Designing a minibinder for an Asp23/Gls24 family protein

The binder covers an exposed beta strand, the helix beside it and the neighbouring loops of its target, an Asp23/Gls24 family envelope stress response protein from Eubacteriales. Every structure and binding outcome here is computed, and none comes from a measurement.

Target sequence: MEPKNNKATGSMKISEEVVATIVKSVLSEIEGVHSLATRPVAPSEMLMKNASLKPITIYLSADVAAIDICVNLCFGVKLKSIAEQIQQKVKDTVQDMTGIAVSKVNVFVAGAKPKEQA

Starting binder, 79 residues: SDDTIRFPMSPESRREYLEGLDDLDEDEAREAAEEFFELALEGGDDPDELIELARRQKSEAGRRAGDVFAAYYERLNPQ

Predicted complex (target, then binder):
Amino acid sequence: MEPKNNKATGSMKISEEVVATIVKSVLSEIEGVHSLATRPVAPSEMLMKNASLKPITIYLSADVAAIDICVNLCFGVKLKSIAEQIQQKVKDTVQDMTGIAVSKVNVFVAGAKPKEQA
Amino acid sequence: SDDTIRFPMSPESRREYLEGLDDLDEDEAREAAEEFFELALEGGDDPDELIELARRQKSEAGRRAGDVFAAYYERLNPQ
């Protein structure tokens, strides 16, 4: 009988917060990403939190993650190209750092902003 | 499963993007407009509404984006 990789004592739990922190770090390193974004919501939706309006939402189930990311990009960048780079780099980095399989990364571009000197 | 890219821009954000095209040279503005509309269409936005939004922009680049998209859309859907 082979032991599993994850023993009860000594196993590291990976939380949605840890994954979100990793995602934020990745986004800060991608050229062309301006800022995290949220979509406008009706006040009643905000009170109930019926939709995921956080910039980064992690759905964890059975050591598999799906990740939704909402950003503003810089003007002048190729939007689809940067969004695809986000998807690939987030997927790779989260899997490498946590061992959690990432089934998908969805990117929502909420707008574009002018660069601030960089 | 399949990853997605969406443009859930508010009407205000869309206006801001189209007006920002004046900051690009003519070729860059055209490419940016075509990409913007293509992605919005993939996200299920109404092409007639997108064209009208662009054509109502105060900037010349924004209005020309509507004309560019209208021509592009007709090539995808020859009727």
């Amino acid at each position: 009988m082979e032991p599993k990789n994850n023993k009860a004592t000594g196993s590291m739990k990976i939380s949605e917060e840890v994954v979100a922190t990793i995602v934020k770090s990745v986004l800060s390193e991608i050229e062309g990403v301006h800022s995290l974004a949220t979509r406008p919501v009706a006040p009643s939706e905000m009170l109930m939190k019926n939709a995921s309006l956080k910039p980064i939402t992690i759905y964890l189930s059975a050591d598999v993650a799906a990740i939704d990311i909402c950003v503003n990009l810089c003007f002048g960048v190729k939007l689809k190209s940067i969004a695809e780079q986000i998807q690939q780099k987030v997927k790779d980095t989260v899997q490498d750092m946590t061992g959690i399989a990432v089934s998908k990364v969805n990117v929502f571009v909420a707008g574009a902003k002018p660069k601030e000197q960089a | 499963s399949d990853d997605t890219i969406r443009f859930p821009m508010s009407p205000e954000s869309r206006r801001e993007y189209l007006e920002g095209l004046d900051d690009l040279d003519e070729d860059e503005a055209r490419e940016a407009a075509e990409e913007f509309f293509e992605l919005a269409l993939e996200g299920g936005d109404d092409p007639d509404e997108l064209i009208e939004l662009a054509r109502r922009q105060k900037s010349e680049a924004g209005r020309r984006a509507g004309d560019v998209f209208a021509a592009y859309y007709e090539r995808l859907n020859p009727q």

The binder's strand, Thr4 to Arg6, pairs with the target's backbone at Val107 and Val109, while its helices meet the target from Phe75 to Lys80. Each trial changes the current lead, the best binder so far, beginning with the starting design.

Trial 1. Would Arg6 to Glu, Phe7 to Tyr and Leu24 to Phe together mature affinity?

Result: No, they sharply erode predicted affinity. Arg6 pairs with the target strand and lies against its Phe108, Phe7 touches target Leu79 and Val109, and Leu24 meets target Gly76. The variant cannot be placed reliably, and no single change can be blamed.

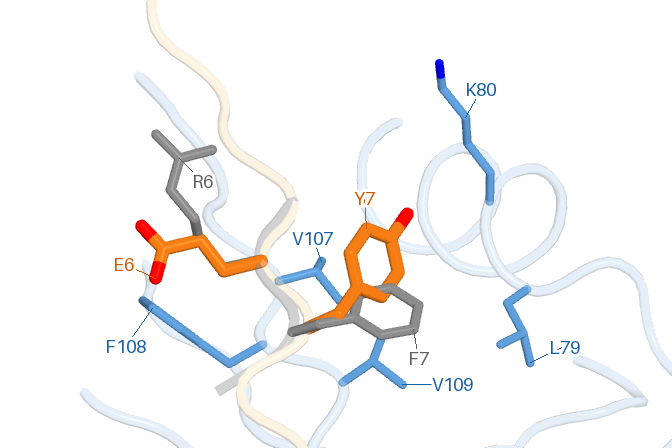
Arg6 to Glu and Phe7 to Tyr near target Leu79, Phe108 and Val109, with old side chains gray, new ones orange and target residues blue. These views use one predicted model apiece and draw its polar contacts as dashes; some don't hold up in repeat predictions, and the text doesn't count them.

Trial 2. Is binding lower or higher after Phe7 to Tyr alone?

Result: Lower, as modelled. This loop residue keeps target Val109 but loses Leu79. The added hydroxyl may be a poor match for these nonpolar neighbours.

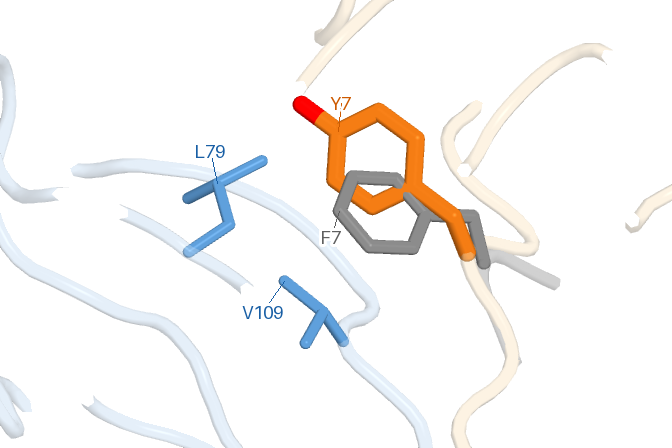
Phe7 to Tyr beside target Leu79 and Val109.

Trial 3. Ile5 to Gln: keep or toss?

Result: Toss; predicted binding worsens. From the strand, Ile5 rests against Ala83 and Gln87 of the target helix, whereas Gln retains only Ala83. Binder Pro8 also loses target Val109, although binder Glu16 gains a salt bridge to target Lys113. Position 5 seems to prefer a nonpolar side chain.

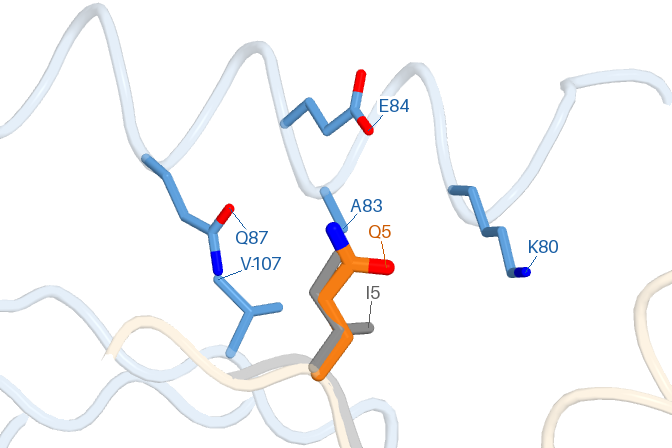
Ile5 to Gln near target Ala83 and Gln87.

Trial 4. Do Glu16 to Gln, Glu31 to Ile and Leu39 to Ser compromise binding?

Result: Yes, predicted binding is severely compromised, with no dependable bound arrangement. Both glutamates only graze the target, while Leu39, in the second helix, leans on target Leu79 and Lys80. Losing that packing is a plausible cause, but it is not tested alone.

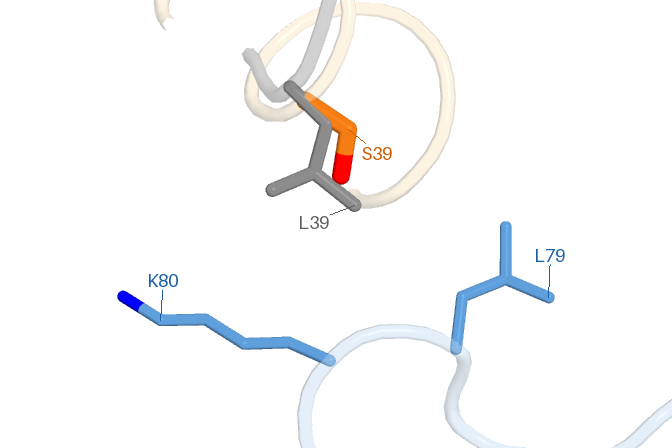
Leu39 to Ser near target Leu79 and Lys80, with the variant overlaid on the earlier design's pose.

Trial 5. Does Ser1 to Trp make the binder stickier?

Result: No, it is predicted to be less sticky. The terminal Ser brushes target Ser103 and Lys104, while Trp settles against Gln88 instead. Binder Thr4 trades its side-chain hydrogen bond to target Asn106 for simple packing, which may cost more than the ring gains.

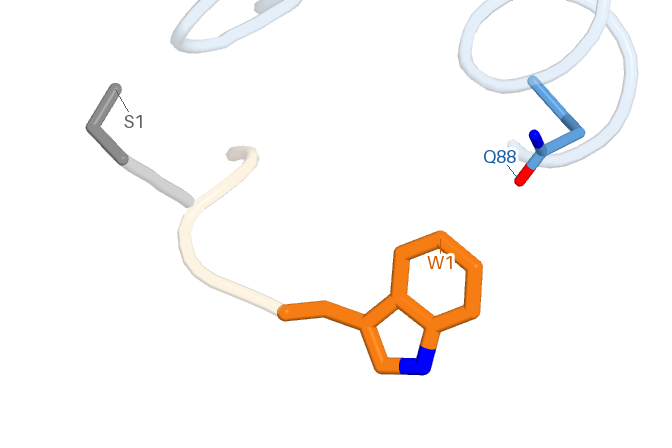
Ser1 to Trp beside target Gln88, with the old binder overlaid on the new pose.

Trial 6. How does the Ile5 to Tyr variant bind compared with the current lead?

Result: More weakly, by prediction. Ile5 fits against target Ala83 and Gln87, but the variant's placement is uncertain. An aromatic ring may be too bulky between the binder strand and the target helix.

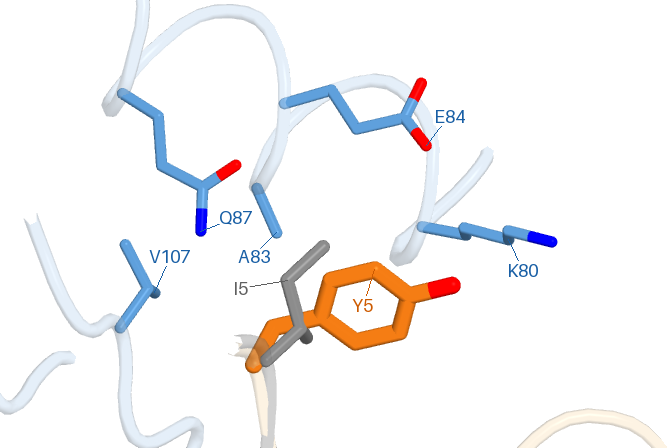
Ile5 to Tyr near target Ala83, Gln87 and Val107.

Trial 7. Would Thr4 to Asn, Glu31 to Trp and Glu35 to Val count as affinity-maturing?

Result: No, computed affinity falls steeply, and no convincing complex emerges. Thr4 hydrogen bonds to target Asn106, Glu31 skims target Lys78, and Glu35 hydrogen bonds to the target backbone at Leu79 and Lys80. Glu35 probably caps the exposed amide groups at the start of that helix. Val cannot do this, though the other changes may also matter.

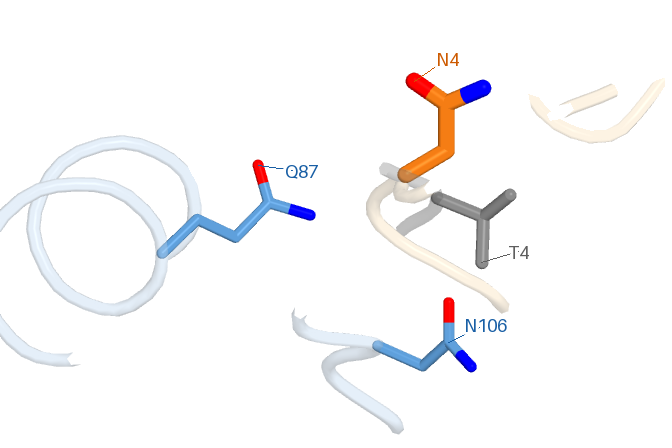
Thr4 to Asn beside target Gln87 and Asn106.

Trial 8. Is binding lower or higher after Glu16 to Asp, Glu35 to Leu and Leu39 to Asn?

Result: Far lower in the prediction, which finds no reliable fit. Glu16 makes little contact, but Glu35 and Leu39 both engage target Leu79 and Lys80. Making the hydrogen-bonding residue nonpolar and the packing residue polar probably mismatches that patch.

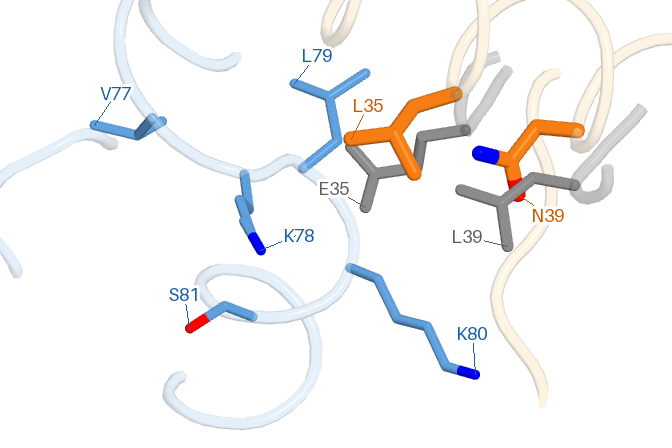
Glu35 to Leu and Leu39 to Asn along target Val77 through Ser81.

Trial 9. Phe7 to Ile: keep or toss?

Result: Keep; predicted binding improves, and this becomes the current lead. Ile only brushes target Leu79 and Val109, where Phe presses against both. Binder Pro8 gains target Pro40 and binder Glu31 gains target Lys78, while binder Glu35 stops packing against Leu79. The smaller side chain may let its neighbours settle more comfortably.

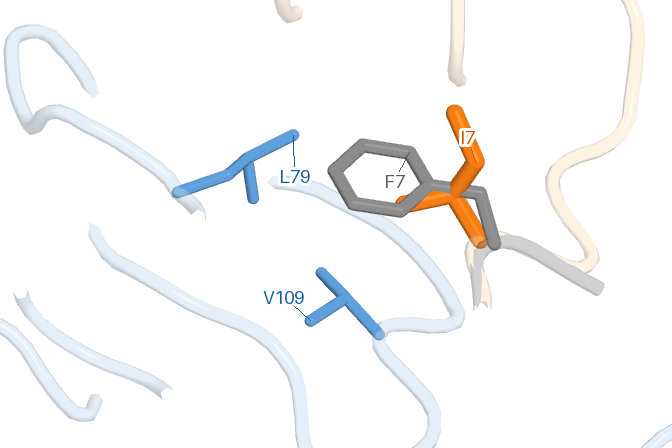
Phe7 to Ile beside target Leu79 and Val109.

Trial 10. Do Ser1 to Glu, Asp2 to Gln and Pro8 to Asp compromise binding?

Result: Yes, modelled binding suffers. The first two positions make little contact before or after. Pro8, in the loop following the strand, sits against target Pro40, Phe108 and Val109, whereas Asp offers just a backbone hydrogen bond to Val109. The lost nonpolar contact is a likely contributor.

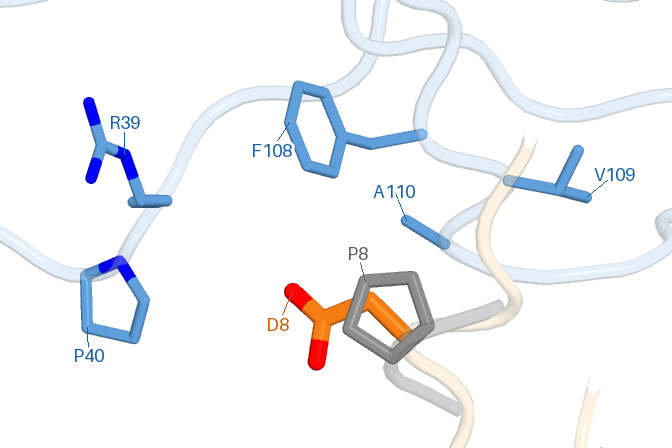
Pro8 to Asp near target Pro40, Phe108 and Val109.

Trial 11. Does Tyr17 to Asn make the binder stickier?

Result: No, it is predicted to be far less sticky and has no trustworthy placement. From the first helix, Tyr17 contacts target Leu79 and Ala112 and hydrogen bonds to the backbone of target Val77. Asn is probably too short to do either job.

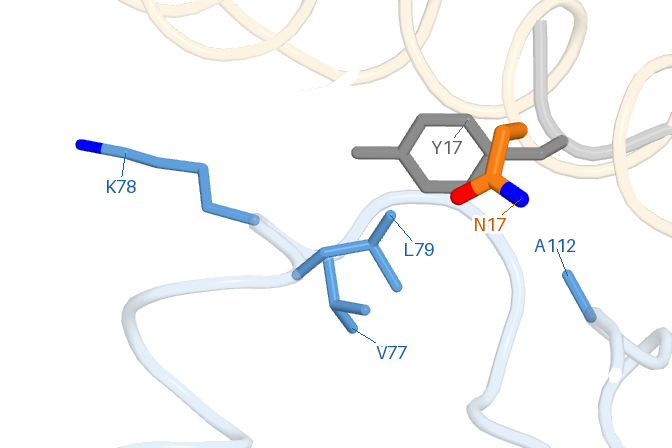
Tyr17 to Asn near target Val77, Leu79 and Ala112, with the variant overlaid on the earlier design's pose.

Trial 12. How does a variant with Asp3 to Arg, Arg6 to His and Glu35 to Ile compare with the current lead?

Result: It is expected to bind much more weakly, and its position on the target is unresolved. Asp3 forms a salt bridge with target Lys91, which Arg would tend to repel. Arg6's contact with target Phe108 and Glu35's hydrogen bond to the target Lys80 backbone are also at stake, so the causes cannot be separated.

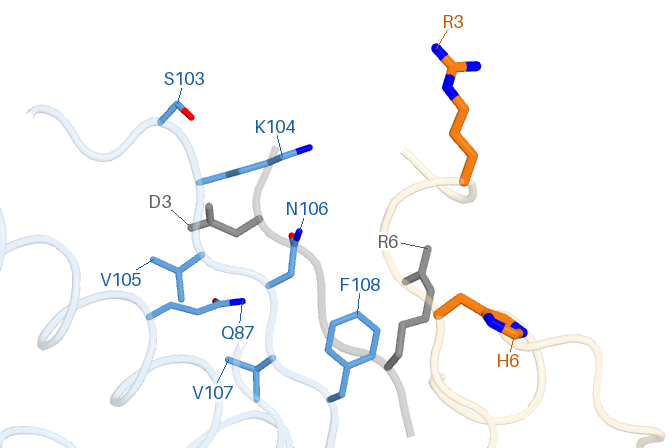
Asp3 to Arg and Arg6 to His near target Gln87, Val105 and Phe108, with the variant overlaid on the earlier design's pose.

Trial 13. Would Met9 to Phe mature affinity?

Result: No, it erodes predicted affinity. Either side chain at this loop position touches target Val109, Ala110 and Gly111. Binder Glu31 loses target Lys78, but the contacts do not clearly explain the decline.

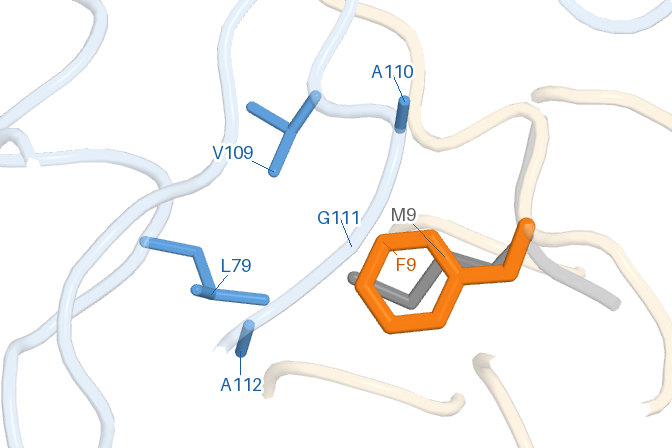
Met9 to Phe beside target Val109, Ala110 and Gly111.

Trial 14. Is binding lower or higher after Glu16 to Pro, Asp23 to Lys and Glu35 to Lys?

Result: Much lower, as computed, with no credible docked arrangement. Glu16 and Asp23 lie at the fringe near target Phe75, though Pro could distort the binder's first helix. Lys35 replaces a hydrogen-bond acceptor with a positive charge near target Lys78 and Lys80, another plausible source of harm.

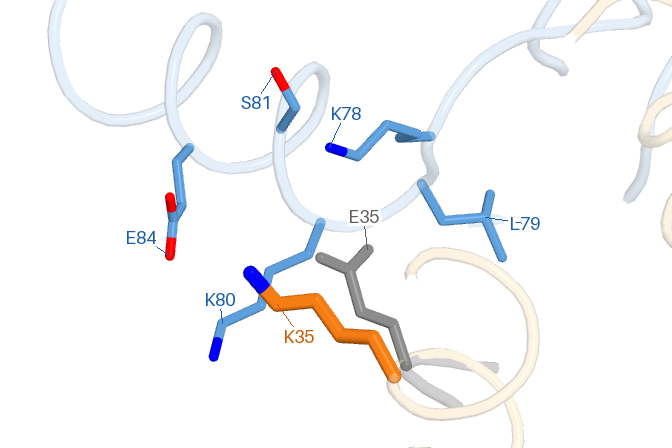
Glu35 to Lys near target Lys78, Leu79 and Lys80, with the variant overlaid on the earlier design's pose.

Trial 15. Gly20 to Asn: keep or toss?

Result: Keep; modelled binding improves, and Asn20 joins Ile7 in the current lead. Gly, in the first helix, scarcely reaches target Phe75 and Gly76, whereas Asn rests against Phe75. Among other shifts, binder Leu24 moves from Gly76 onto Phe75, and binder Ile5 gains target Lys80. Fuller coverage of the aromatic ring may explain the gain.

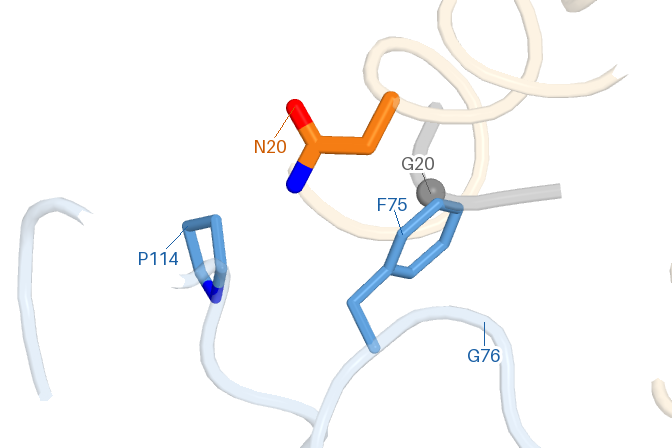
Gly20 to Asn near target Phe75, Gly76 and Pro114.

Trial 16. Do Asp3 to Glu, Asp23 to Glu and Glu35 to Ile compromise binding?

Result: Yes, heavily in the prediction, which leaves the complex uncertain. Asp23 has no consistent contact, and Glu3 keeps the charge that pairs with target Lys91, though with a longer reach. Ile35 cannot reproduce the hydrogen bonds to the target backbone at Leu79 and Lys80, making it a likely but unproven cause.

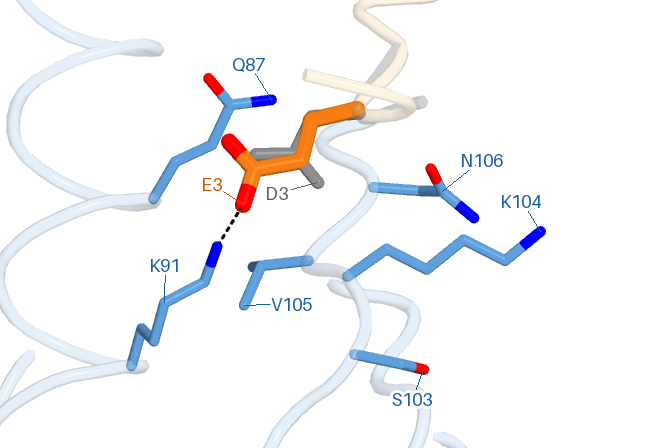
Asp3 to Glu near target Gln87, Lys91 and Val105.

Trial 17. Do Asp2 to Asn, Ile5 to Val and Asp23 to Leu make the binder stickier?

Result: Yes, it is predicted to be stickier, and all three enter the current lead. Unlike Asp, Leu23 lies against target Phe75 and Pro114. Asn2 still touches target Lys104, and Val5 keeps target Ala83 while giving up Lys80 and Gln87. The new hydrophobic contact is an appealing explanation, but no variant isolates it.

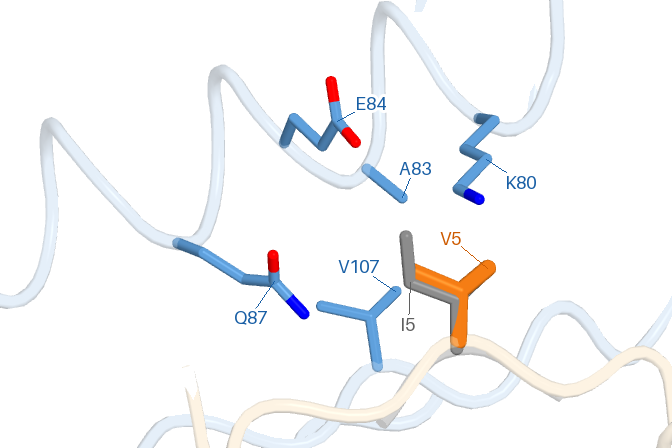
Ile5 to Val near target Lys80, Ala83 and Gln87.

Trial 18. How does the Leu21 to Phe variant bind compared with the current lead?

Result: About equally well, as modelled, so Leu stays. Both side chains reach target Phe75 from the first helix, and with Phe, binder Tyr17 loses target Leu79. The larger side chain brings no evident net benefit.

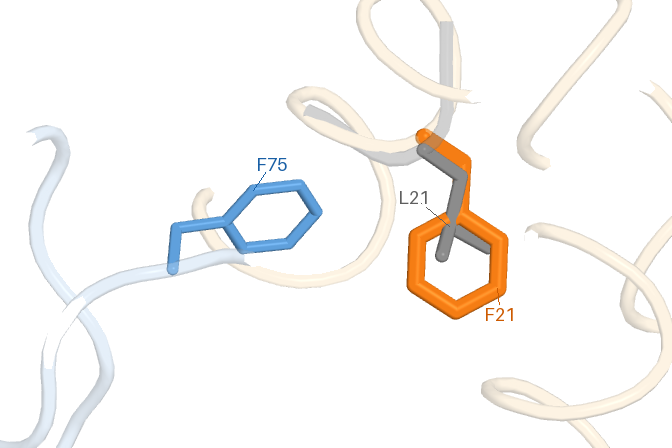
Leu21 to Phe beside target Phe75.

Trial 19. Would Ile7 to Phe be an affinity-maturing change?

Result: No, it erodes predicted affinity. Ile touches target Val109, and Phe adds Leu79 yet fares worse. This agrees with trial 9 and suggests that fit matters more here than extra contact.

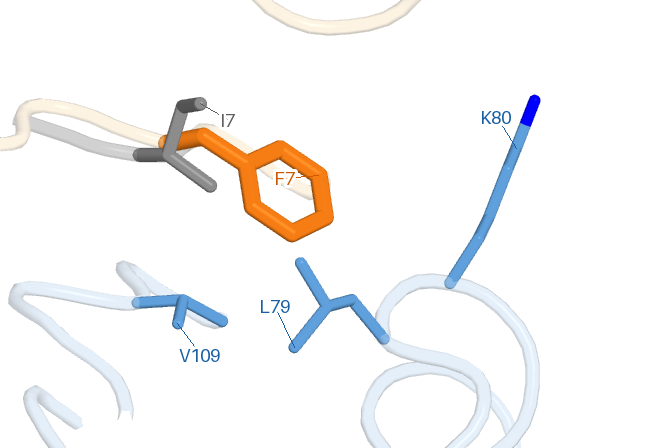
Ile7 to Phe near target Leu79, Lys80 and Val109.

The best design comes from trial 17 and is predicted to bind far better than the start, with a confidently modelled interface. It carries Asp2 to Asn, Ile5 to Val, Phe7 to Ile, Gly20 to Asn and Asp23 to Leu.

Final binder: SNDTVRIPMSPESRREYLENLDLLDEDEAREAAEEFFELALEGGDDPDELIELARRQKSEAGRRAGDVFAAYYERLNPQ

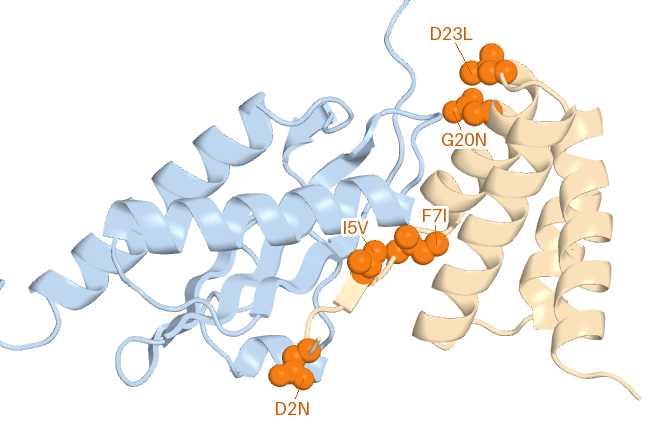
The final complex, with the target pale blue, the binder pale orange and side chains that differ from the start as orange spheres.

The predictions favor a binder whose Thr4 and Arg6 pair with the target strand, with Asp3 facing target Lys91 and Pro8 against target Phe108. They prefer branched aliphatic side chains at binder positions 5 and 7: Ile or Val over Gln or Tyr at 5, and Ile over Phe or Tyr at 7. At position 9, Met does better than Phe.

From the binder's helices, they favor the large ring of Tyr17 against target Leu79 and Ala112, and coverage of target Phe75 by Asn20 and nearby leucines. Glu35 appears well suited to the backbone at the start of the target helix, with nonpolar Leu39 beside it. Every variant replacing either fares far worse, though always alongside other changes. The predictions argue against shrinking Tyr17 or putting Trp at position 1 and, less certainly, against reversing the charge of Asp3, removing the carboxylate of Glu35 or making Leu39 polar.